The target was a ketosteroid isomerase-like protein.

Target sequence: MSAEVLDLVTRWAAAEQANDAQALDALLADGFVGVGPLGFVLTREQWLVRFDNGLVNNAFVVEEPQVHEHGAAAVVVGVDAQQTTFGGRDNSGRFRLTLSAVRQETAWKIASIHLGPLQQLAG

Starting binder sequence: PSQKEIDEIRLEIVRKTIDKLKAEAIKAKADGDKEKLEATFDALWGLLRAIINLAYEAEDPEPFYRKMMEVIRFLESMGVDVDGLMFG

Co-folded model of the target and the binder:
């Protein structure tokens, strides 16, 4: 079952909320790629240096995570709800999260994160 | 109204808001009014999130992406660090 992958997502959210690049470094696979809400692609190093560059998460929660396991790979689809500033400016939002994970040896690692639009039903 | 008609109205509002805020920023900088300048930068920064949401809902998002890039380039030209927009 997906308990280990859900644990990975929980630890990821905690590391982001704590603004803890060292904790994140332990969770990310070597070939990690991240995609931010505006569609920019970030390398592993660029993702890890965000907090040094002035990004501050005040709240960071993954809502409604759905895990799809495919052997040694998994895809998580959910909602990233974050209260975030960059240099004091508001970067908060709710985003569609797609997170890819791979199982390496004895641990799951995050291979990619994509933050995209969160579609809401039209009224 | 159709989604296309809604998008056209939204894009016009976005355009007018950008033009107003850019003019306010330029004047605040020329006046040396640092408090007003920073408040205007904060408003432009917040507008980017609104534009992205409108693009996601639009039938044709391209005009909204062009407005987003216009605001980003303007902020950068005014000396604002825009790297955080890439980070999420």
């Amino acid at each position: 079952m997906s308990a280990e992958v859900l644990d990975l997502v929980t630890r990821w959210a905690a590391a982001e909320q704590a603004n803890d690049a060292q904790a994140l470094d332990a969770l990310l696979a070597d070939g990690f790629v991240g995609v931010g809400p505006l569609g920019f692609v970030l390398t592993r190093e660029q993702w890890l240096v965000r907090f040094d560059n002035g990004l501050v998460n005040n709240a960071f929660v993954v809502e409604e995570p759905q895990v799809h396991e495919h052997g040694a790979a998994a895809v998580v689809v959910g909602v990233d709800a974050q209260q975030t500033t960059f240099g004091g400016r508001d970067n908060s939002g709710r985003f569609r999260l797609t997170l890819s994970a791979v199982r390496q040896e004895t641990a799951w690692k995050i291979a990619s994160i994509h933050l995209g639009p969160l579609q809401q039903l039209a009224g | 109204p159709s989604q296309k008609e809604i998008d056209e109205i939204r894009l016009e509002i976005v355009r007018k808001t950008i033009d107003k805020l850019k003019a306010e920023a330029i004047k605040a900088k020329a006046d040396g009014d640092k408090e007003k300048l920073e408040a205007t930068f904060d408003a432009l920064w917040g507008l980017l999130r609104a534009i992205i949401n409108l693009a996601y809902e639009a039938e044709d998002p391209e005009p909204f992406y062009r407005k987003m890039m216009e605001v980003i380039r303007f902020l950068e030209s005014m000396g604002v660090d825009v790297d955080g927009l890439m980070f999420g």

However plausible they seem, the structures and binding effects described here were computed, not measured.

## Mutant 1: F87Y

F87Y raised the predicted affinity and was carried forward. In a loop at the binder's C-terminus, F87 had nestled among target residues L42, R50, N53, L55 and F86. Tyrosine preserved that packing and added a hydrogen bond to target N53, a likely source of the gain. Elsewhere, binder L48, R49 and I72 picked up contacts with target L38, P37 and F40, respectively, while binder Y56 lost its hydrogen bond to the P37 backbone.

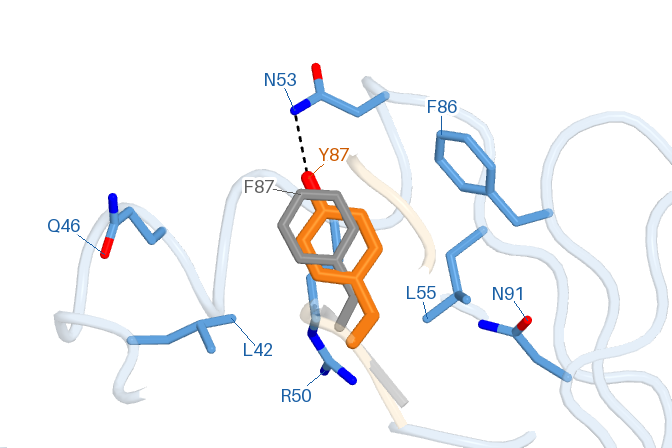
F87Y, with the old side chain in gray, the new one in orange, and target residues including L42, R50, N53, L55 and F86 in blue. The close-ups each come from a single predicted structure, whose polar contacts are dashed; the text goes by what most predictions agree on, which may be fewer bonds.

## Mutant 2: I72V

The I72V mutant was predicted to bind more weakly than the best design so far, so isoleucine stayed. From helix 3, I72 had rested against target F40, whereas valine, one carbon smaller, made no lasting contact. A new contact between binder M68 and target L38 apparently did not compensate.

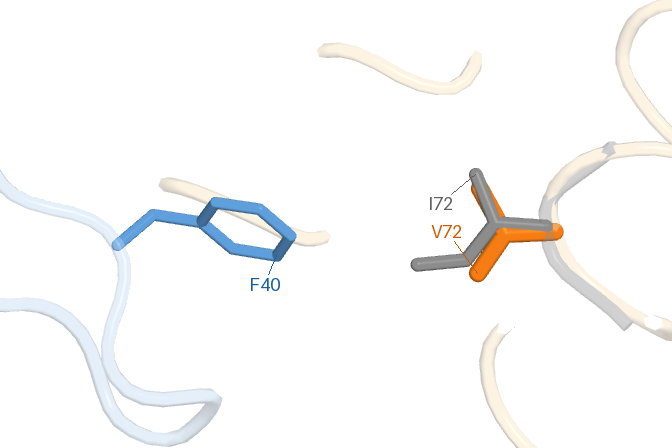
I72V beside target F40.

## Mutant 3: I52V and E57D

Together, I52V and E57D gave a better predicted binder, and both were kept. These mutations shortened side chains in helix 2 without changing their partners: V52 still lay against target L38, and D57, like the glutamate, only grazed target Q119. Binder R49 lost its contact with target P37. The contacts did not explain the gain, and neither mutation could be credited alone.

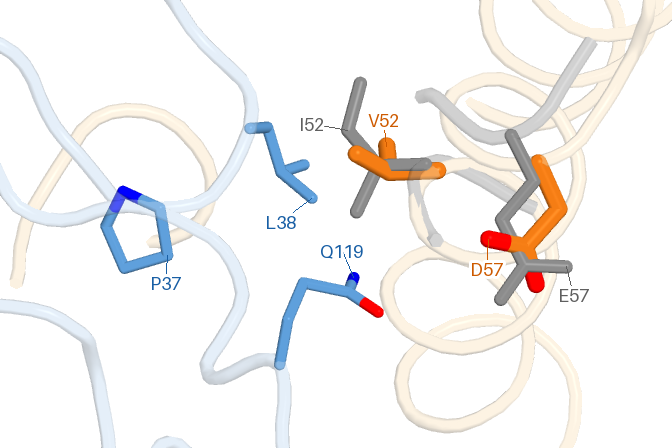
I52V and E57D with target P37, L38 and Q119.

## Mutant 4: I72F and G84I

Predicted affinity was far lower with I72F and G84I, and the pair was dropped. Previously, binder I72 had touched target F40, and the backbone of G84, in helix 4, had hydrogen-bonded to target N91. The mutant could not be placed reliably on the target, so its contacts were unknown. Both mutations added bulk, making crowding at either site a possible cause.

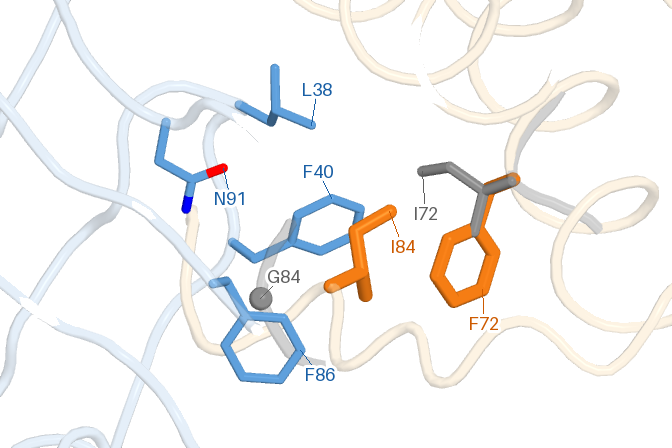
I72F and G84I overlaid on the earlier design's pose, near target L38, F40, F86 and N91.

## Mutant 5: R49M

R49M made a poorer predicted binder and was not kept. The helix 2 arginine had donated hydrogen bonds to the backbone of target N91 and S92 while leaning on target F95. Methionine held on to F95 and also reached target P37, but could not supply those bonds. The polar end of the arginine therefore seemed more valuable than extra nonpolar contact.

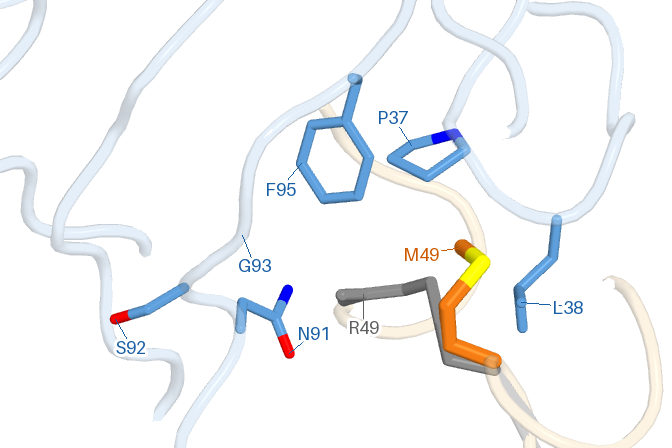
R49M among target residues including P37, N91, S92 and F95.

## Mutant 6: D42K

With D42K, the design was predicted to bind more weakly, and aspartate was retained. D42, in helix 2, had formed a salt bridge with target R89. Lysine merely brushed target G88 and R89, and binder F41 also lost its hold on R89, although binder R49 regained target P37. Replacing an attractive charge pair with two positive charges probably caused the decline.

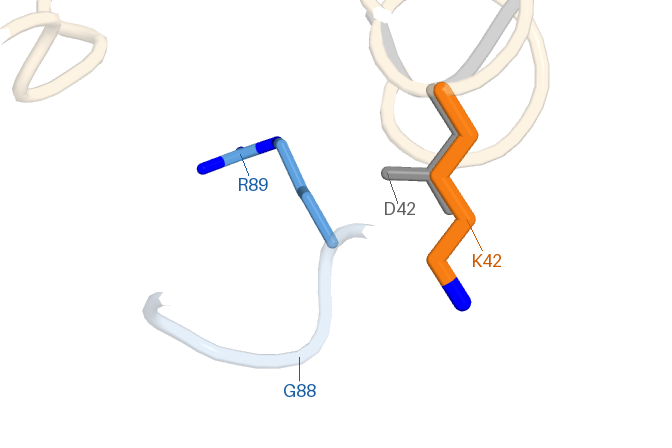
D42K next to target G88 and R89.

## Mutant 7: G84L

G84L left the predicted affinity far below that of the best design so far, and glycine stayed. Leucine made contact with target F86, but the backbone hydrogen bond to target N91 disappeared. Nearby, binder M86 came away from target F40, and binder Y87 lost both its contact with target R50 and its hydrogen bond to target N53. This suggested that a bulky side chain at position 84 disturbed the seating of the binder's C-terminal segment.

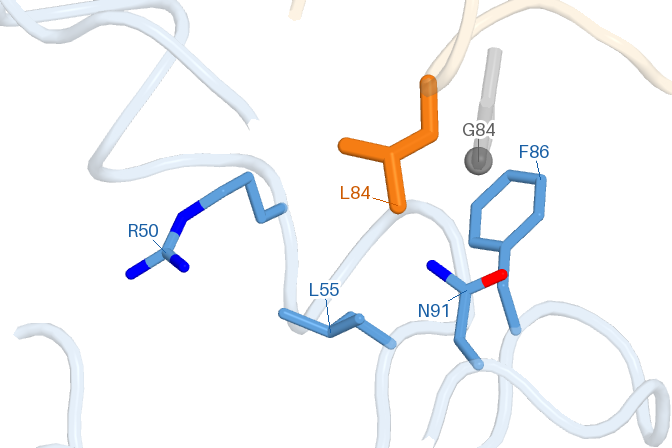
G84L with target R50, L55, F86 and N91.

## Mutant 8: Y56H and D81N

Combining Y56H and D81N left predicted affinity about the same, and neither was adopted. In helix 2, histidine lay against target P117 as tyrosine had. In the loop before helix 4, asparagine maintained the aspartate's contact with target F86. A smaller ring and a neutral side chain of similar shape appeared adequate for these contacts.

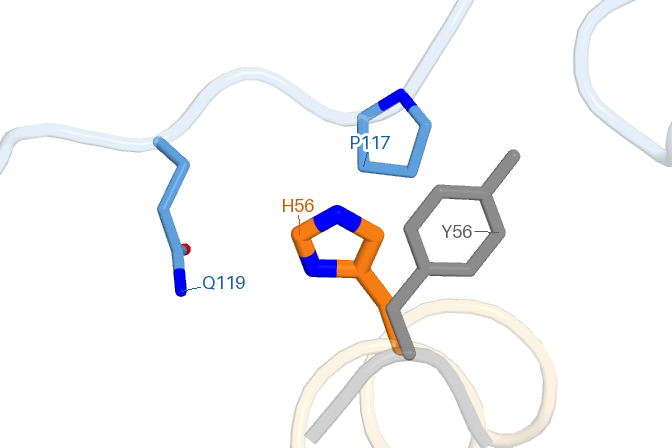
Y56H near target P117 and Q119.

## Mutant 9: L48P

The L48P mutant was predicted to bind more tightly and became the best design so far. Proline, like leucine, sat against target L38. Binder M68 gained a contact with that same residue as binder L85 lost one, and binder Y87 stopped packing against target N53 while keeping its hydrogen bond. Proline usually strains a helix, and these contacts offered no clear reason for its success within helix 2.

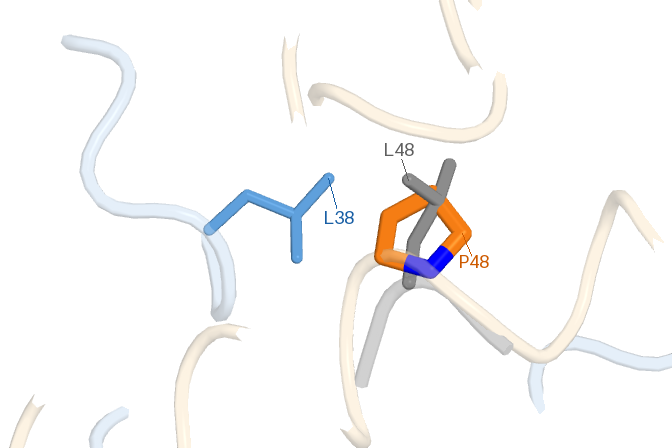
L48P beside target L38.

## Mutant 10: I72V and M86V

Pairing I72V with M86V produced a far poorer predicted binder, which was set aside. V72 again failed to hold target F40, although V86, in helix 4, still touched it. Binder W45 and D81 lost target F86, and binder M68 lost target L38, while binder L85 and Y87 gained target L38 and Q46, respectively. Trimming two side chains around the same aromatic ring may have loosened the fit, but the share due to M86V was not isolated.

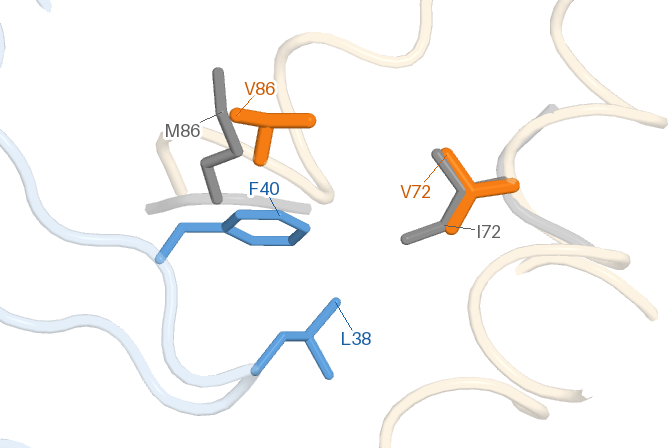
I72V and M86V with target L38 and F40.

## Mutant 11: M86F

M86F made little difference to predicted affinity, so methionine remained. The new ring kept the contact with target F40 and extended to target L38. Binder Y87 resumed packing against target N53 but left target L42, binder I72 lost target F40, and binder G88 lost its backbone hydrogen bond to target Q82. Gains and losses seemed to cancel, with the larger side chain perhaps covering for I72.

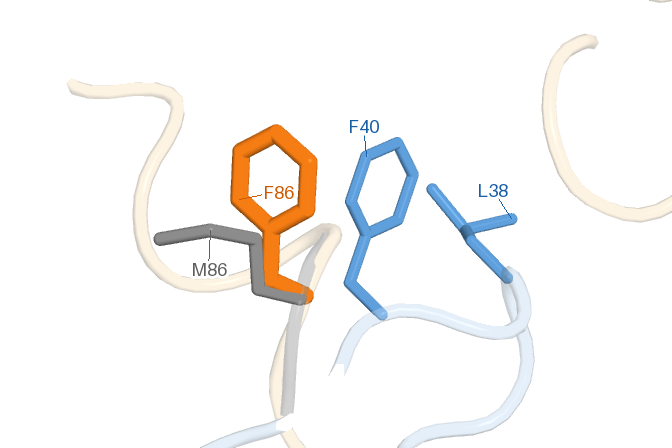
M86F alongside target L38 and F40.

## Mutant 12: I72W and G84Y

The mutant carrying I72W and G84Y was predicted to bind far more weakly and was discarded. Despite its size, tryptophan found no stable contact to replace the one with target F40. Tyrosine at 84, like leucine earlier, met target F86 and gave up the backbone hydrogen bond to target N91. Binder W45 also lost its bond to N91, though binder R49 gained one, and binder M68 and D81 lost target L38 and F86, respectively. The result fitted a need for glycine at 84, but I72W may have contributed.

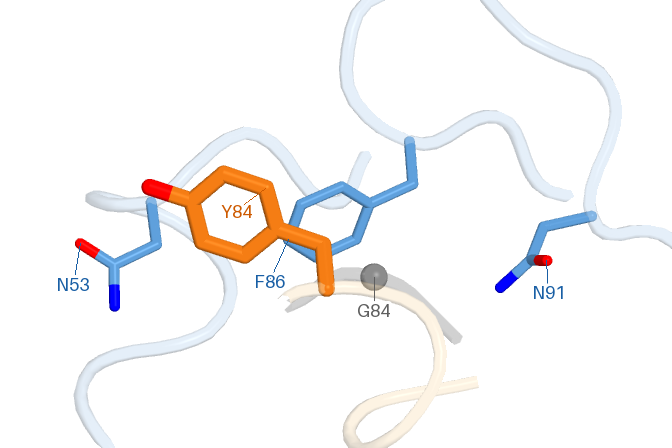
G84Y near target N53, F86 and N91.

## Mutant 13: E38S and R49Y

Predicted affinity was lower after E38S and R49Y, and neither helix 2 mutation was kept. Serine scarcely reached target R89, with which glutamate had formed a salt bridge. Tyrosine spread over target P37, L38 and F95 but lacked arginine's hydrogen bonds to the backbone of target N91 and S92. Binder W45 and D81 also lost target F86, and binder L85 replaced M68 against target L38. Either loss of polar interactions could have explained the result.

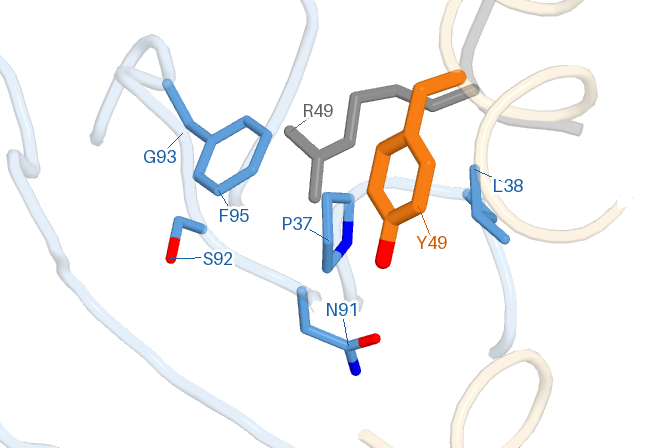
R49Y among target residues including P37, L38, N91, S92 and F95.

## Mutant 14: D57E and D81Y

D57E with D81Y gave a comparable predicted binder, and the best design so far stood. The restored glutamate at 57 remained at the fringe of target Q119. Tyrosine at 81 kept the contact with target F86 and added a hydrogen bond to target N53. In this pairing, the extra bond brought no evident benefit.

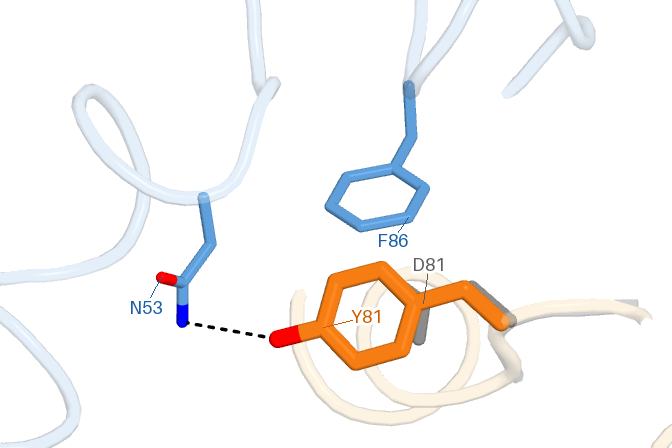
D81Y with target N53 and F86.

## Mutant 15: D81N

On its own, D81N was predicted to bind about as tightly as the best design so far and was not taken up. Asparagine rested on target F86 just as aspartate had. In agreement with mutants 8 and 14, the negative charge at binder position 81 appeared dispensable.

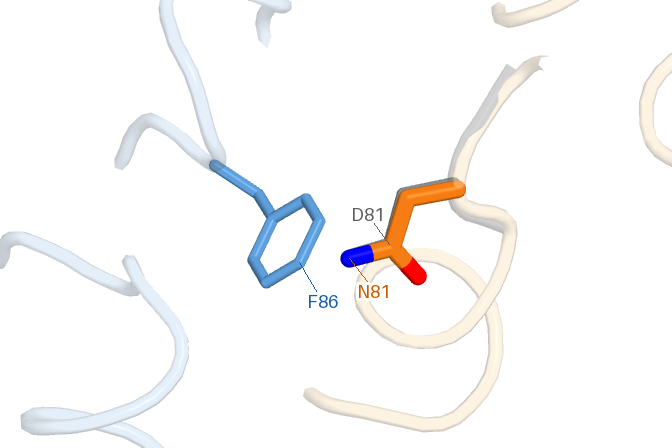
D81N beside target F86.

## Mutant 16: M86I

Predicted affinity was essentially unchanged by M86I, and methionine was retained. Isoleucine preserved the contact with target F40. Binder L85 gained target L38, while binder W45 and D81 lost target F86 and binder Y87 lost target R50. Taken with M86F, this suggested that position 86 accepted sizeable hydrophobic side chains of different shapes.

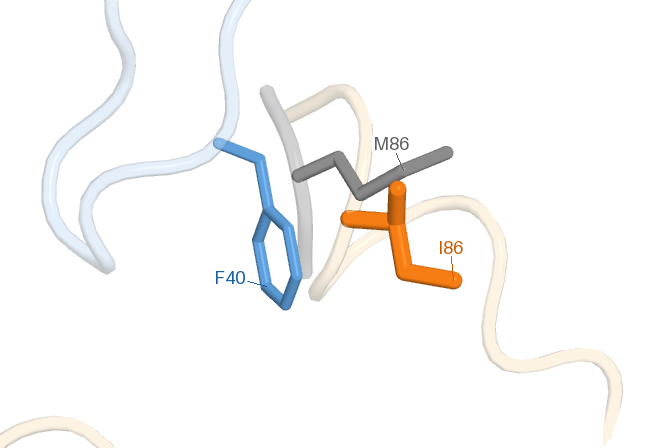
M86I next to target F40.

## The final design and the target's preferences

The best design overall was mutant 9, which carried F87Y, I52V, E57D and L48P. Its predicted affinity was far higher than that of the starting design, and its interface was modelled with confidence.

Final binder sequence: PSQKEIDEIRLEIVRKTIDKLKAEAIKAKADGDKEKLEATFDALWGLPRAIVNLAYDAEDPEPFYRKMMEVIRFLESMGVDVDGLMYG

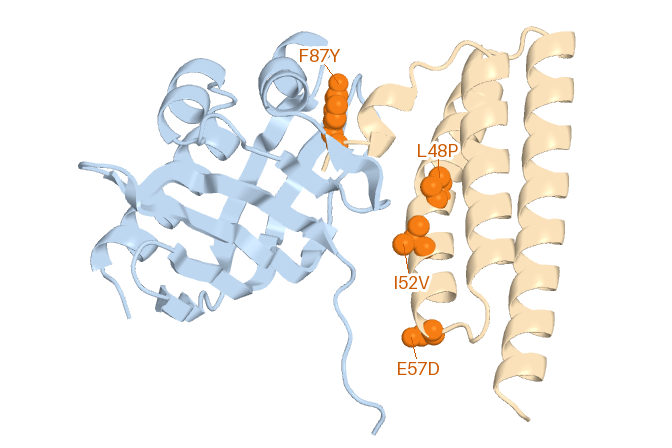
The final complex, with the target in pale blue, the binder in pale orange, and the side chains changed by L48P, I52V, E57D and F87Y as orange spheres.

The predictions favored a binder whose helix 2 matched the polar groups of the target loop from R89 to S92. Acidic side chains at binder positions 38 and 42 paired with target R89, while the binder's aromatic F41 and W45 lay against it. W45 also hydrogen-bonded to target N91 and the D90 backbone, and arginine at binder position 49 bonded to the backbone of target N91 and S92.

Around target L38 and F40, the predictions favored hydrophobic side chains, supplied by binder P48, V52, M68, M69, I72 and M86. Isoleucine fared best at 72, whereas methionine, phenylalanine and isoleucine served about equally at 86. The C-terminal segment did best with glycine at 84, its backbone bonded to target N91, and tyrosine at 87, which combined ring packing with a hydrogen bond to target N53. Binder positions 56 and 81 appeared more permissive.

The changes to avoid, on these predictions, were a positive charge at binder position 42, loss of arginine's hydrogen bonds at 49, and valine at 72, especially together with valine at 86. Bulk at 84 was the most consistent liability, as every mutant that replaced this glycine was predicted to bind far more weakly.